Scientist: The binder covers a broad, mostly helical surface of a bacterial type I restriction modification DNA specificity domain-containing protein, where hydrophobic patches lie among charged side chains.

The target is: MIKGNPQLNKDNFTFSENYQNGKYPYFTRTAFNNGILGYVNYLDDEHKIKGNCLAIGMIAMQFFYMEKDFYAGQFTKRVIPKGFSLTSRIATYFIILLNKNQQKFQNLLVRNFEDSFNKTKVQLPIKNGKPDFDFMESYIAELENERLYKLDTYLTQSYILTEEEEKILAKSQNIQWGEFKMGDLFERVTSKKLAFKAEELPKEMTGDYILPCLTSSFKNQGLNYFVPKDEATILQNVISIPSNSDIYRSYFQSNEFTILSDAYAVRWILDDVELLPDQYLFAVQCINKVTDLPIYSYKNKLGGWNVVKDKYIQLPIKDNKPDYELMATLISAIKKPILKKVALYVEGKRETTKAV

The starting binder, our first parent sequence, is: MKRLLSFKDYLIFLAKKYPPDFGFDNPEEAVEFAEKHFEEALERMLNSLVSIKLQNLLDGGGPFSEEVEEEVDEEIKEFFERPERRE

In silico complex, binder last:
Amino acid sequence: MIKGNPQLNKDNFTFSENYQNGKYPYFTRTAFNNGILGYVNYLDDEHKIKGNCLAIGMIAMQFFYMEKDFYAGQFTKRVIPKGFSLTSRIATYFIILLNKNQQKFQNLLVRNFEDSFNKTKVQLPIKNGKPDFDFMESYIAELENERLYKLDTYLTQSYILTEEEEKILAKSQNIQWGEFKMGDLFERVTSKKLAFKAEELPKEMTGDYILPCLTSSFKNQGLNYFVPKDEATILQNVISIPSNSDIYRSYFQSNEFTILSDAYAVRWILDDVELLPDQYLFAVQCINKVTDLPIYSYKNKLGGWNVVKDKYIQLPIKDNKPDYELMATLISAIKKPILKKVALYVEGKRETTKAV
Amino acid sequence: MKRLLSFKDYLIFLAKKYPPDFGFDNPEEAVEFAEKHFEEALERMLNSLVSIKLQNLLDGGGPFSEEVEEEVDEEIKEFFERPERRE
């Protein structure tokens, strides 16, 4: 059932400066942010709209669920179910089906919307000749869990330690250490100079600006800006280091990134081995352990490659070479219990949203 | 009964409900970007947790001490209780 809203322009409302303290959503005809322009203080009961309904703007023609009482702008309507009550998941099910009609509704004059909506048919799951609301609830719950499941590809590994992993953990305080010069282990990665200055770059992803751009910042592992991919040297699975900071700290970057001129990247070159991500994680911590020495104070600007390449770090050693197998195996042995904790946490969240 | 909604339909719904501040030509691109962004953030968190445990081991402790495990547990909780919630 379609009903008009008691509408008022946004200028009649006081918007909360702290959006968390606003009492009432202000629904508008936008297609975004659940149709909510912002949150407003109580105005009156005459214009307050009872929640637990669907709402639609007459321009975007997108349906939204308004759980709480709300106020509404011009050219908005509400949809009230006949003969049943909404839950958030039932509303989600209907919204997905109804929003497939957006193009059709947008091609109509606004005055023809109600008639077109009433003639619109959707296919629903049926039980005993009636809509199967329990199925709708459980199916949306299943989709919520499927999102979590699809993002847990990092959680599909066995969490059981191998015999070798257990042995290495048991003797982890008795590792044989050797000293290695940074310039013998790593080389600086050549990258194109970006055509951007720092003040030109967004600090959040926007439009084509989606590639992380690292600087000398200590926060967020140096991530400060975003740049377009097609203008940058794309780096991955290498170590990033701030060069002009008082910070002497390296980070392993497993995801795609680029650098601005006040940071640099290094890649492993010793033994012509392509170092694995887990081996890089090990090496990064060995580098950073050196930065805790008083002579490598972050305030002394000792982070440039011409300085760092001549410094020594300690790595596990076997036959006068880095013990690559130990490095990978120890990281795996540390990582598996973490993956188990994450998997259990995710499983606990799925239990609270489980299908019935 | 046939499933009438796809997982992609659900992700499009989420992208419209909780839009990032991105300019994308269509919802499918926004969904693919959001899922990749989440996967990257998860991997970054996992790498950070490994580093926490390894640092404690290199300092002469163990990677499974009660103090380290509590730190790891709190970081996991914070990651999953962060901002897919909108106010």
């Amino acid at each position: 059932m379609i009903k008009g809203n008691p509408q008022l322009n946004k200028d009649n409302f006081t918007f909360s400066e702290n959006y968390q303290n606003g009492k009432y959503p202000y629904f508008t005809r936008t297609a975004f942010n659940n149709g909510i322009l912002g949150y407003v203080n109580y105005l009156d009961d005459e214009h307050k709209i009872k929640g637990n309904c669907l709402a639609i703007g007459m321009i975007a023609m997108q349906f939204f669920y308004m759980e709480k009482d709300f106020y509404a702008g011009q050219f908005t309507k509400r949809v009230i179910p006949k003969g049943f009550s909404l839950t958030s998941r039932i509303a989600t099910y209907f919204i997905i089906l109804l929003n497939k009609n957006q193009q059709k509704f947008q091609n109509l004059l606004v005055r023809n919307f109600e008639d077109s909506f009433n003639k619109t048919k959707v296919q629903l799951p049926i039980k005993n000749g009636k809509p199967d609301f329990d199925f709708m609830e459980s199916y949306i719950a299943e989709l919520e869990n499927e999102r979590l499941y699809k993002l847990d590809t990092y959680l599909t590994q066995s969490y059981i330690l191998t015999e070798e992993e257990e042995k290495i953990l048991a003797k982890s305080q008795n590792i044989q250490w050797g000293e290695f010069k940074m310039g013998d282990l790593f080389e600086r990665v050549t990258s194109k100079k970006l055509a951007f200055k720092a003040e030109e770059l967004p600090k959040e992803m926007t439009g084509d600006y989606i590639l992380p751009c690292l600087t000398s910042s200590f926060k967020n592992q140096g991530l400060n800006y975003f740049v377009p991919k097609d203008e940058a040297t794309i780096l991955q699975n290498v170590i990033s280091i701030p060069s002009n900071s008082d910070i002497y700290r390296s980070y392993f970057q497993s995801n795609e990134f680029t650098i601005l001129s006040d940071a640099y990247a290094v890649r492993w070159i010793l033994d012509d081995v392509e170092l694995l991500p887990d081996q890089y994680l090990f090496a990064v911590q060995c580098i950073n352990k050196v930065t805790d020495l008083p002579i490598y104070s972050y305030k002394n600007k000792l982070g440039g490659w011409n300085v760092v390449k001549d410094k020594y770090i300690q790595l596990p050693i076997k036959d006068n070479k880095p013990d690559y197998e130990l490095m990978a195996t120890l990281i795996s042995a540390i990582k598996k219990p973490i993956l188990k904790k994450v998997a259990l946490y995710v499983e606990g969240k799925r239990e609270t949203t489980k299908a019935v | 009964m046939k499933r009438l909604l796809s997982f992609k339909d659900y992700l499009i719904f989420l992208a419209k409900k909780y839009p990032p501040d991105f300019g994308f030509d269509n919802p499918e691109e926004a969904v693919e970007f959001a899922e990749k962004h989440f996967e990257e953030a998860l991997e970054r968190m996992l790498n950070s947790l490994v580093s926490i445990k390894l640092q404690n081991l290199l300092d002469g402790g163990g990677p499974f001490s009660e103090e380290v495990e509590e730190e790891v547990d709190e970081e996991i909780k914070e990651f999953f209780e962060r901002p897919e919630r909108r106010e």

Colleague: All structures and binding effects here are computed, and none is measured.

Scientist: Binder Leu5 rests on the target's Tyr93, Ile96, Leu97 and Tyr139, and Leu57 on its Ser172 and Leu330. What happens to binding with L5F and L57A?

Colleague: Predicted binding gets weaker. The pose shifts, Phe5 moves to target Leu151 and Val346, and Ala57 only grazes Gln173. Alanine may be too short there, though either mutation could be responsible.

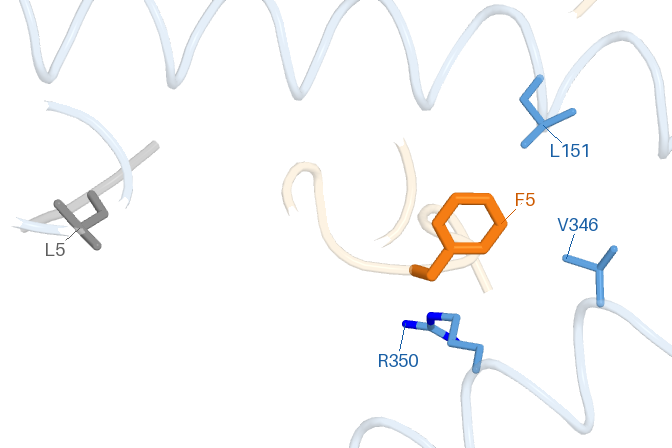
L5F with target Leu151, Val346 and Arg350; close-ups show the old side chain gray, the new one orange and target residues blue. Throughout, dashed lines are the polar contacts of just the one model drawn; only those that persist from model to model count as bonds in the text.

Scientist: Binder Glu35 has no steady partner, Leu46 touches target Leu339, and Asp73 forms a salt bridge with target Lys341. Does the design with E35L, L46F and D73M bind better?

Colleague: No, it is predicted to bind far worse, in a different pose. Leu35 finds no partner, Phe46 spreads over target Lys335, Ile338 and Leu339, and Met73 lies against Lys341 and Val342. Losing the charge pair may outweigh the added packing.

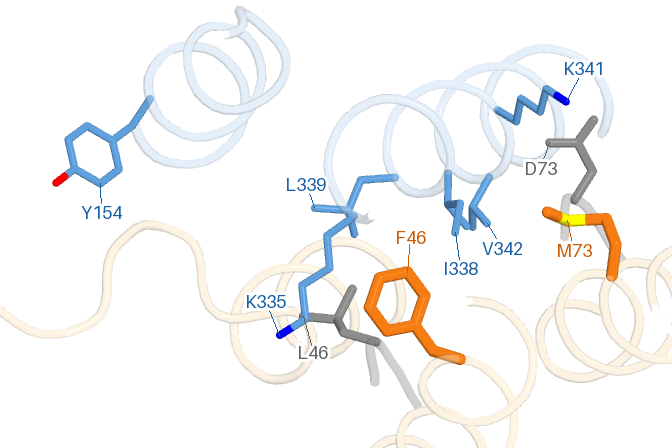
L46F and D73M with target Lys335, Ile338, Leu339, Lys341 and Val342.

Scientist: Binder Phe7 lies across target Leu143, Glu146, Arg147 and Lys150, while Arg44 meets Gln221 and Leu49 meets Ile338. Do F7L, R44E and L49Y gain affinity?

Colleague: No, predicted affinity drops sharply. In a shifted pose, Leu7 moves to target Ala343, Glu44 has no lasting contact, and Tyr49 stays on Ile338. The charge reversal at 44 is one suspect, but nothing isolates it.

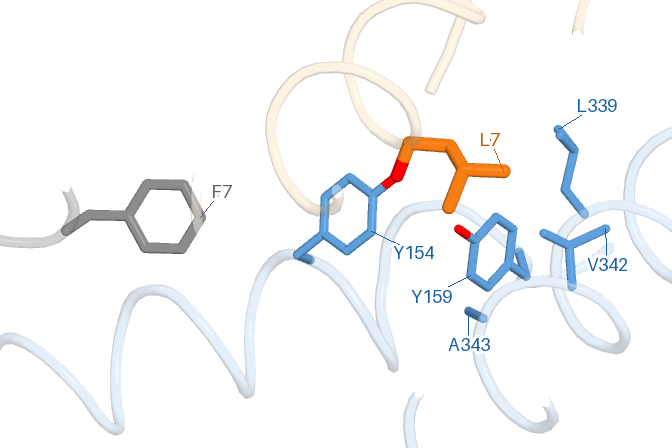
F7L with target Tyr154, Leu339, Val342 and Ala343.

Scientist: Binder Lys16 hydrogen-bonds to target Gln62, Asn47 touches Leu281, and Phe80 covers Val342, Tyr345 and Val346. With K16G, N47M and F80V, is binding less or more avid?

Colleague: Less avid, in the prediction. The pose moves, and Met47 adds target Phe252 and Ser254, but Gly16 loses the hydrogen bond and Val80 misses Val342. The smaller side chains probably give up more than methionine adds.

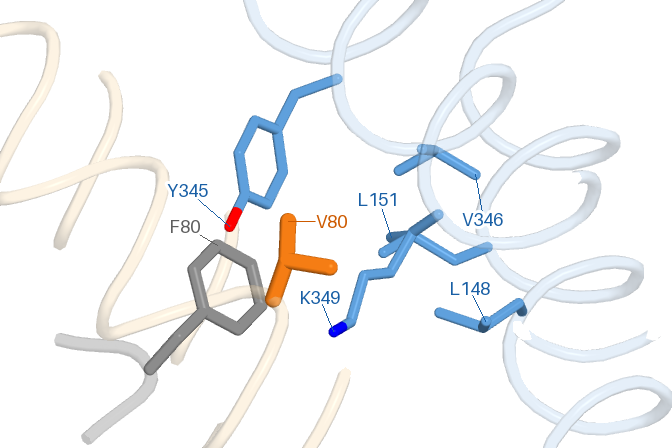
F80V with target Tyr345, Val346 and Lys349.

Scientist: Binder Leu4 touches target Gln123 and Leu124, Asp73 pairs with Lys341, and Ile76 sits on Lys341, Val342 and Tyr345. Would ordering L4F, D73S and I76V give me a better binder?

Colleague: No, expect a much worse one. The binder shifts and Phe4 has no steady contact. Ser73 only hydrogen-bonds to target Lys341, and Val76 no longer reaches it. A looser hold on that lysine could explain the drop.

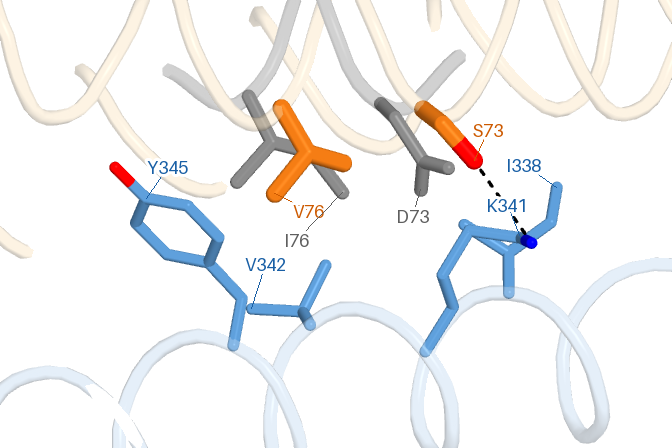
I76V and D73S with target Ile338, Lys341, Val342 and Tyr345.

Scientist: Binder Phe33 touches target Met205, and Val72 touches target Lys341. Do F33Y and V72W do anything to binding?

Colleague: Not really, they are predicted to be neutral. Tyr33 brushes target Asn220, and Trp72 covers Ile338, Lys341 and Val342. As the pose shifts, binder Leu4 and Leu5 lose contacts, so gains and losses may cancel.

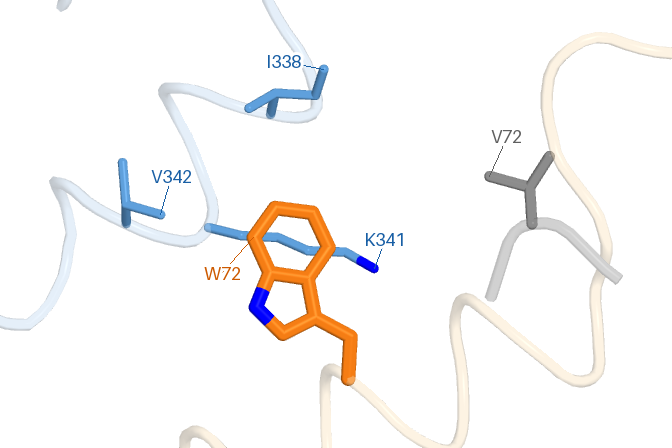
V72W with target Ile338, Lys341 and Val342.

Scientist: Binder Asp9 pairs with target Lys100, Lys53 lies along Ile334 and Ile338, and Leu54 nestles against Phe282, Gln285 and Ile334. What happens with D9A, K53I and L54R?

Colleague: Predicted binding gets far weaker, and no reliable pose emerges. Arginine at 54 would push a charge into a largely hydrophobic pocket, a plausible cause, though Ala9 also cannot form a salt bridge.

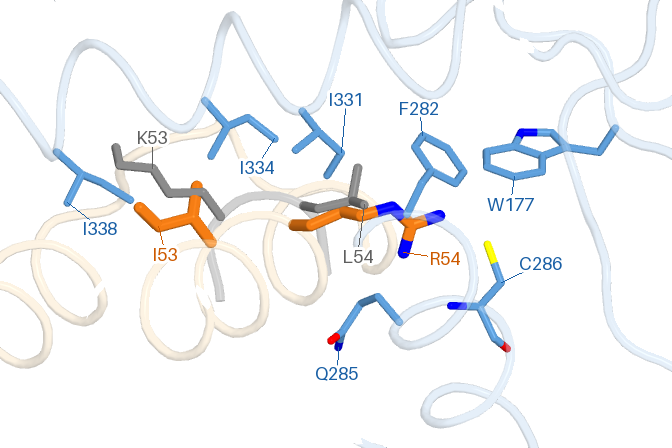
L54R and K53I with target Phe282, Gln285, Ile334 and Ile338.

Scientist: Binder Phe7 spans the target's Leu143 to Lys150 stretch, and His37 touches its Met205. Does it bind better with F7K and H37R?

Colleague: Yes, better by prediction, and this becomes the parent sequence. Lys7 forms a salt bridge with target Glu146, while Arg37 stays on Met205. That charged stretch may suit lysine better than a ring, but the mutations share the credit.

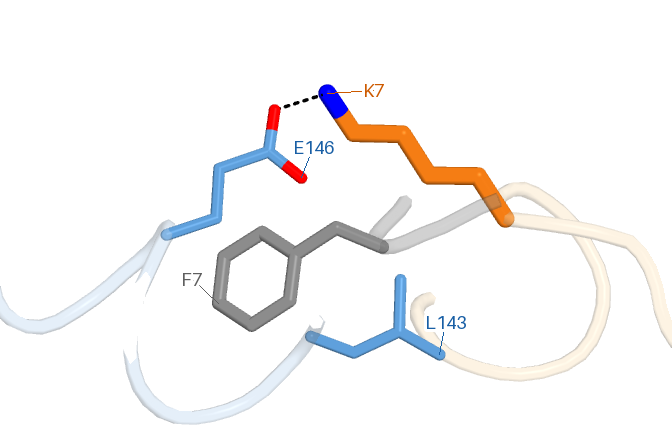
F7K with target Leu143 and Glu146.

Scientist: Binder Leu42 contacts target Leu151 and Tyr154, and Ile76 contacts Lys341, Val342 and Tyr345. Is L42I with I76D a gain in affinity?

Colleague: No, computed affinity falls steeply, leaving no dependable pose. Aspartate likely suits the greasy surface of target Val342 and Tyr345 poorly, even with Lys341 nearby. Isoleucine's branching could also disturb the binder's helix.

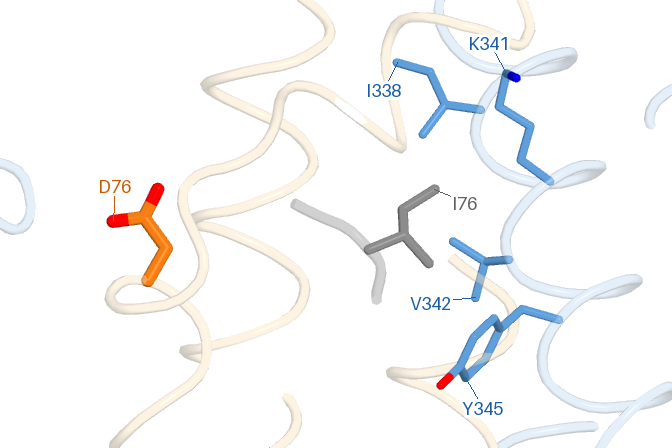
I76D with target Ile338, Lys341, Val342 and Tyr345.

Scientist: Binder Leu4 now touches target Gln123, Leu124 and Pro125, Phe33 skims Met205 and Ile210, and Leu49 rests on Ile338. Do L4V, F33M and L49Y make binding less or more avid?

Colleague: Less avid, as modelled. Val4 keeps only target Gln123, Met33 skims Ile210, and Tyr49 hardly reaches Ile338. Thinner packing may be the cause. Both designs containing L49Y fare poorly, though it never appears alone.

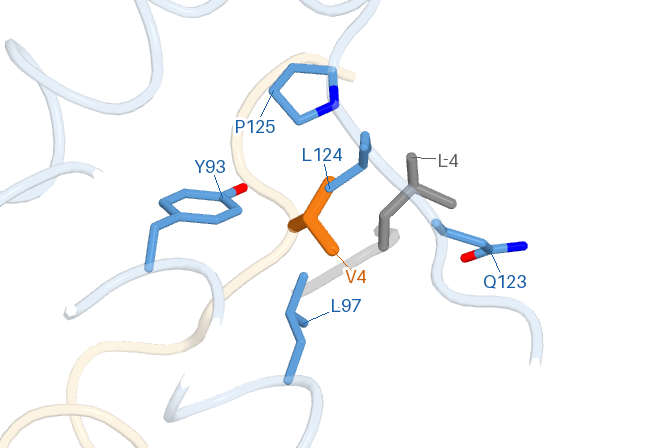
L4V with target Gln123, Leu124 and Pro125.

Scientist: Binder Ala15 and Glu39 have no steady partners, and Leu54 sits against target Phe282, Gln285 and Ile334. Would ordering A15I, E39M and L54M get me a better binder?

Colleague: Yes, a better one is predicted, and it is the new parent sequence. Ile15 grazes target Asn34 and Thr92, Met39 settles on Leu151 and Tyr154, and Met54 extends to Ile331. Flexible nonpolar side chains plausibly fill these patches well. The pose also shifts, moving binder Lys7 onto target Leu148, so the credit is hard to divide.

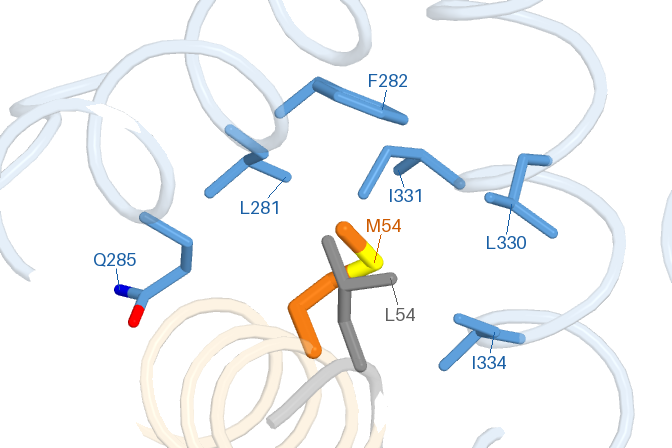
L54M with target Phe282, Gln285, Ile331 and Ile334.

Scientist: Binder Gly23 has no steady contact, and Arg85 leans on target Phe32. Do G23R and R85K affect binding at all?

Colleague: Not really, the prediction stays level. Arg23 hydrogen-bonds to the backbone of target Gly207, Lys85 just brushes Glu204, and binder Glu28 loses its salt bridge to target Arg147. It looks like an even trade.

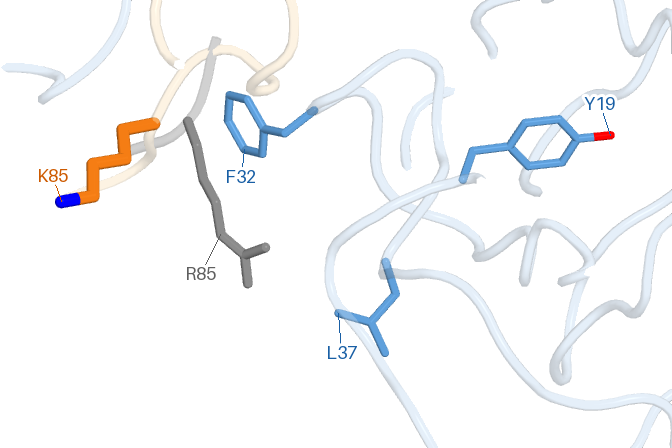
R85K with target Tyr19, Phe32 and Leu37.

Scientist: Binder Leu11 touches target Ile140, Leu143 and Glu144. Glu28 pairs with target Arg147 but lies near Glu146, and Glu81 hydrogen-bonds to Tyr345. What happens with L11I, E28D and E81R?

Colleague: Predicted binding is roughly unchanged. Ile11 keeps its neighbours and adds target Arg147, Asp28 hydrogen-bonds to Tyr139 instead, and Arg81 has no steady partner. Escaping the repulsion from Glu146 may offset the lost bonds.

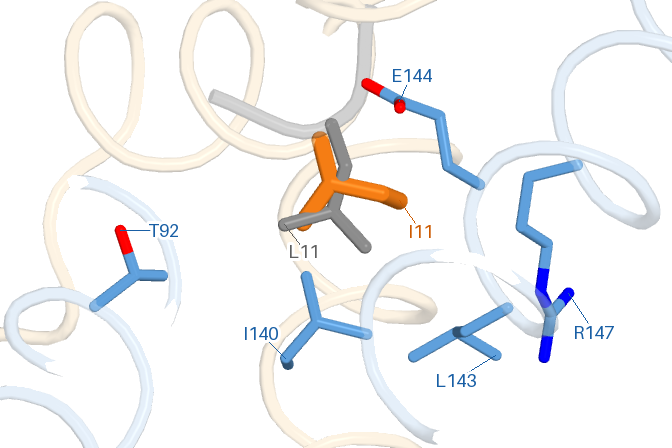
L11I with target Ile140, Leu143, Glu144 and Arg147.

Scientist: Binder Phe22 touches target Gln103, Pro27 tucks against Tyr93, Ile96, Tyr139 and Ile140, and Arg86 touches Glu204. Does it bind better with F22K, P27E and R86K?

Colleague: No, worse in the prediction. The pose shifts, and none of the new residues holds a steady contact. Glutamate seems a poor substitute for proline on that hydrophobic patch, though the others may contribute.

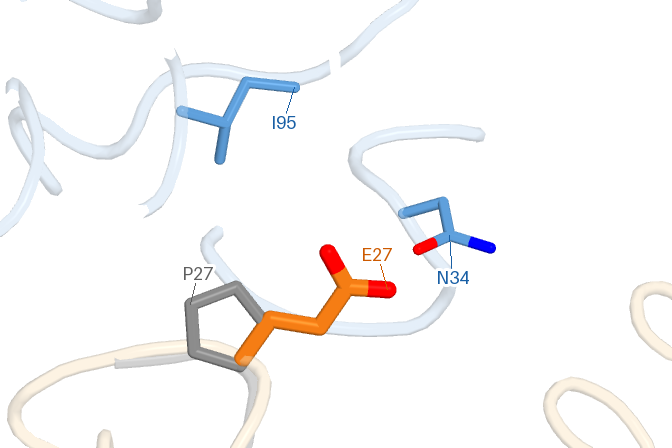
P27E with target Asn34 and Ile95.

Scientist: Binder Pro19 rests on target Phe64, Phe38 on Leu151, and Arg86 on Glu204. Do P19E, F38I and R86A raise affinity?

Colleague: No, they lower predicted affinity. In a shifted pose, Glu19 only skims target Met205, Ile38 stays on Leu151, and Ala86 loses contact. Giving up proline's rigidity or arginine's reach might matter, but the contacts don't settle it.

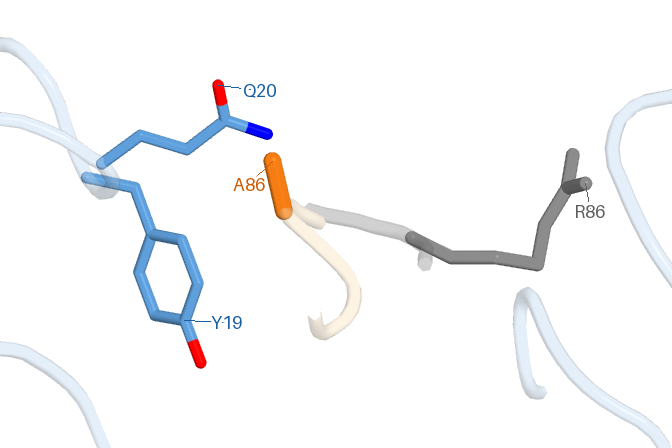
R86A with target Tyr19 and Gln20.

Scientist: Which design is best overall?

Colleague: The one carrying F7K, H37R, A15I, E39M and L54M. It is predicted to bind better than the start, with a confidently modelled interface.

Its sequence is: MKRLLSKKDYLIFLIKKYPPDFGFDNPEEAVEFAEKRFMEALERMLNSLVSIKMQNLLDGGGPFSEEVEEEVDEEIKEFFERPERRE

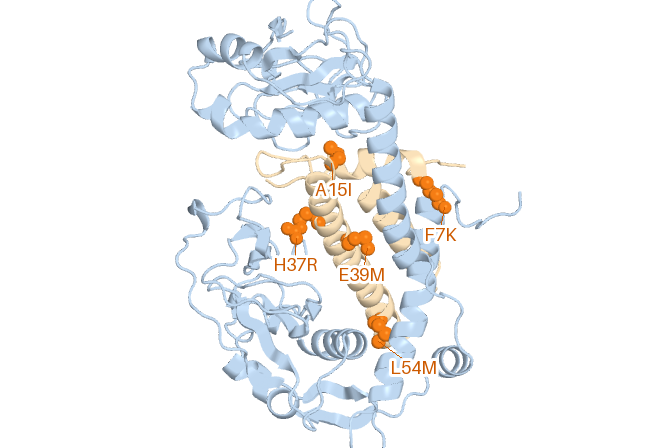
The final complex, with the target pale blue, the binder pale orange and side chains that differ from the start as orange spheres.

Scientist: So what does this target want from a binder?

Colleague: The predictions favor nonpolar side chains along the binder's central helix: Phe38, Met39 and Leu42 against target Leu151 and Tyr154, and Leu46, Leu49, Val50, Met54, Leu57 and Leu58 against the patches around target Phe282 and Leu330 to Leu339. Binder Ile76 and Phe80 cover target Val342 and Tyr345, and Pro27 fits beside target Tyr93 and Ile96.

They also favor acids facing target lysines, with binder Asp59 at Lys289 and Glu69 and Asp73 at Lys341. Lysine at binder position 7 and arginine at 37 do well together, while 23, 72, 81 and 85 appear tolerant.

They disfavor charges at binder positions 27, 54 and 76, smaller side chains at 57, 76 and 80, and losing the acid at 73. Because every design combines mutations, each of these single-position lessons remains an inference.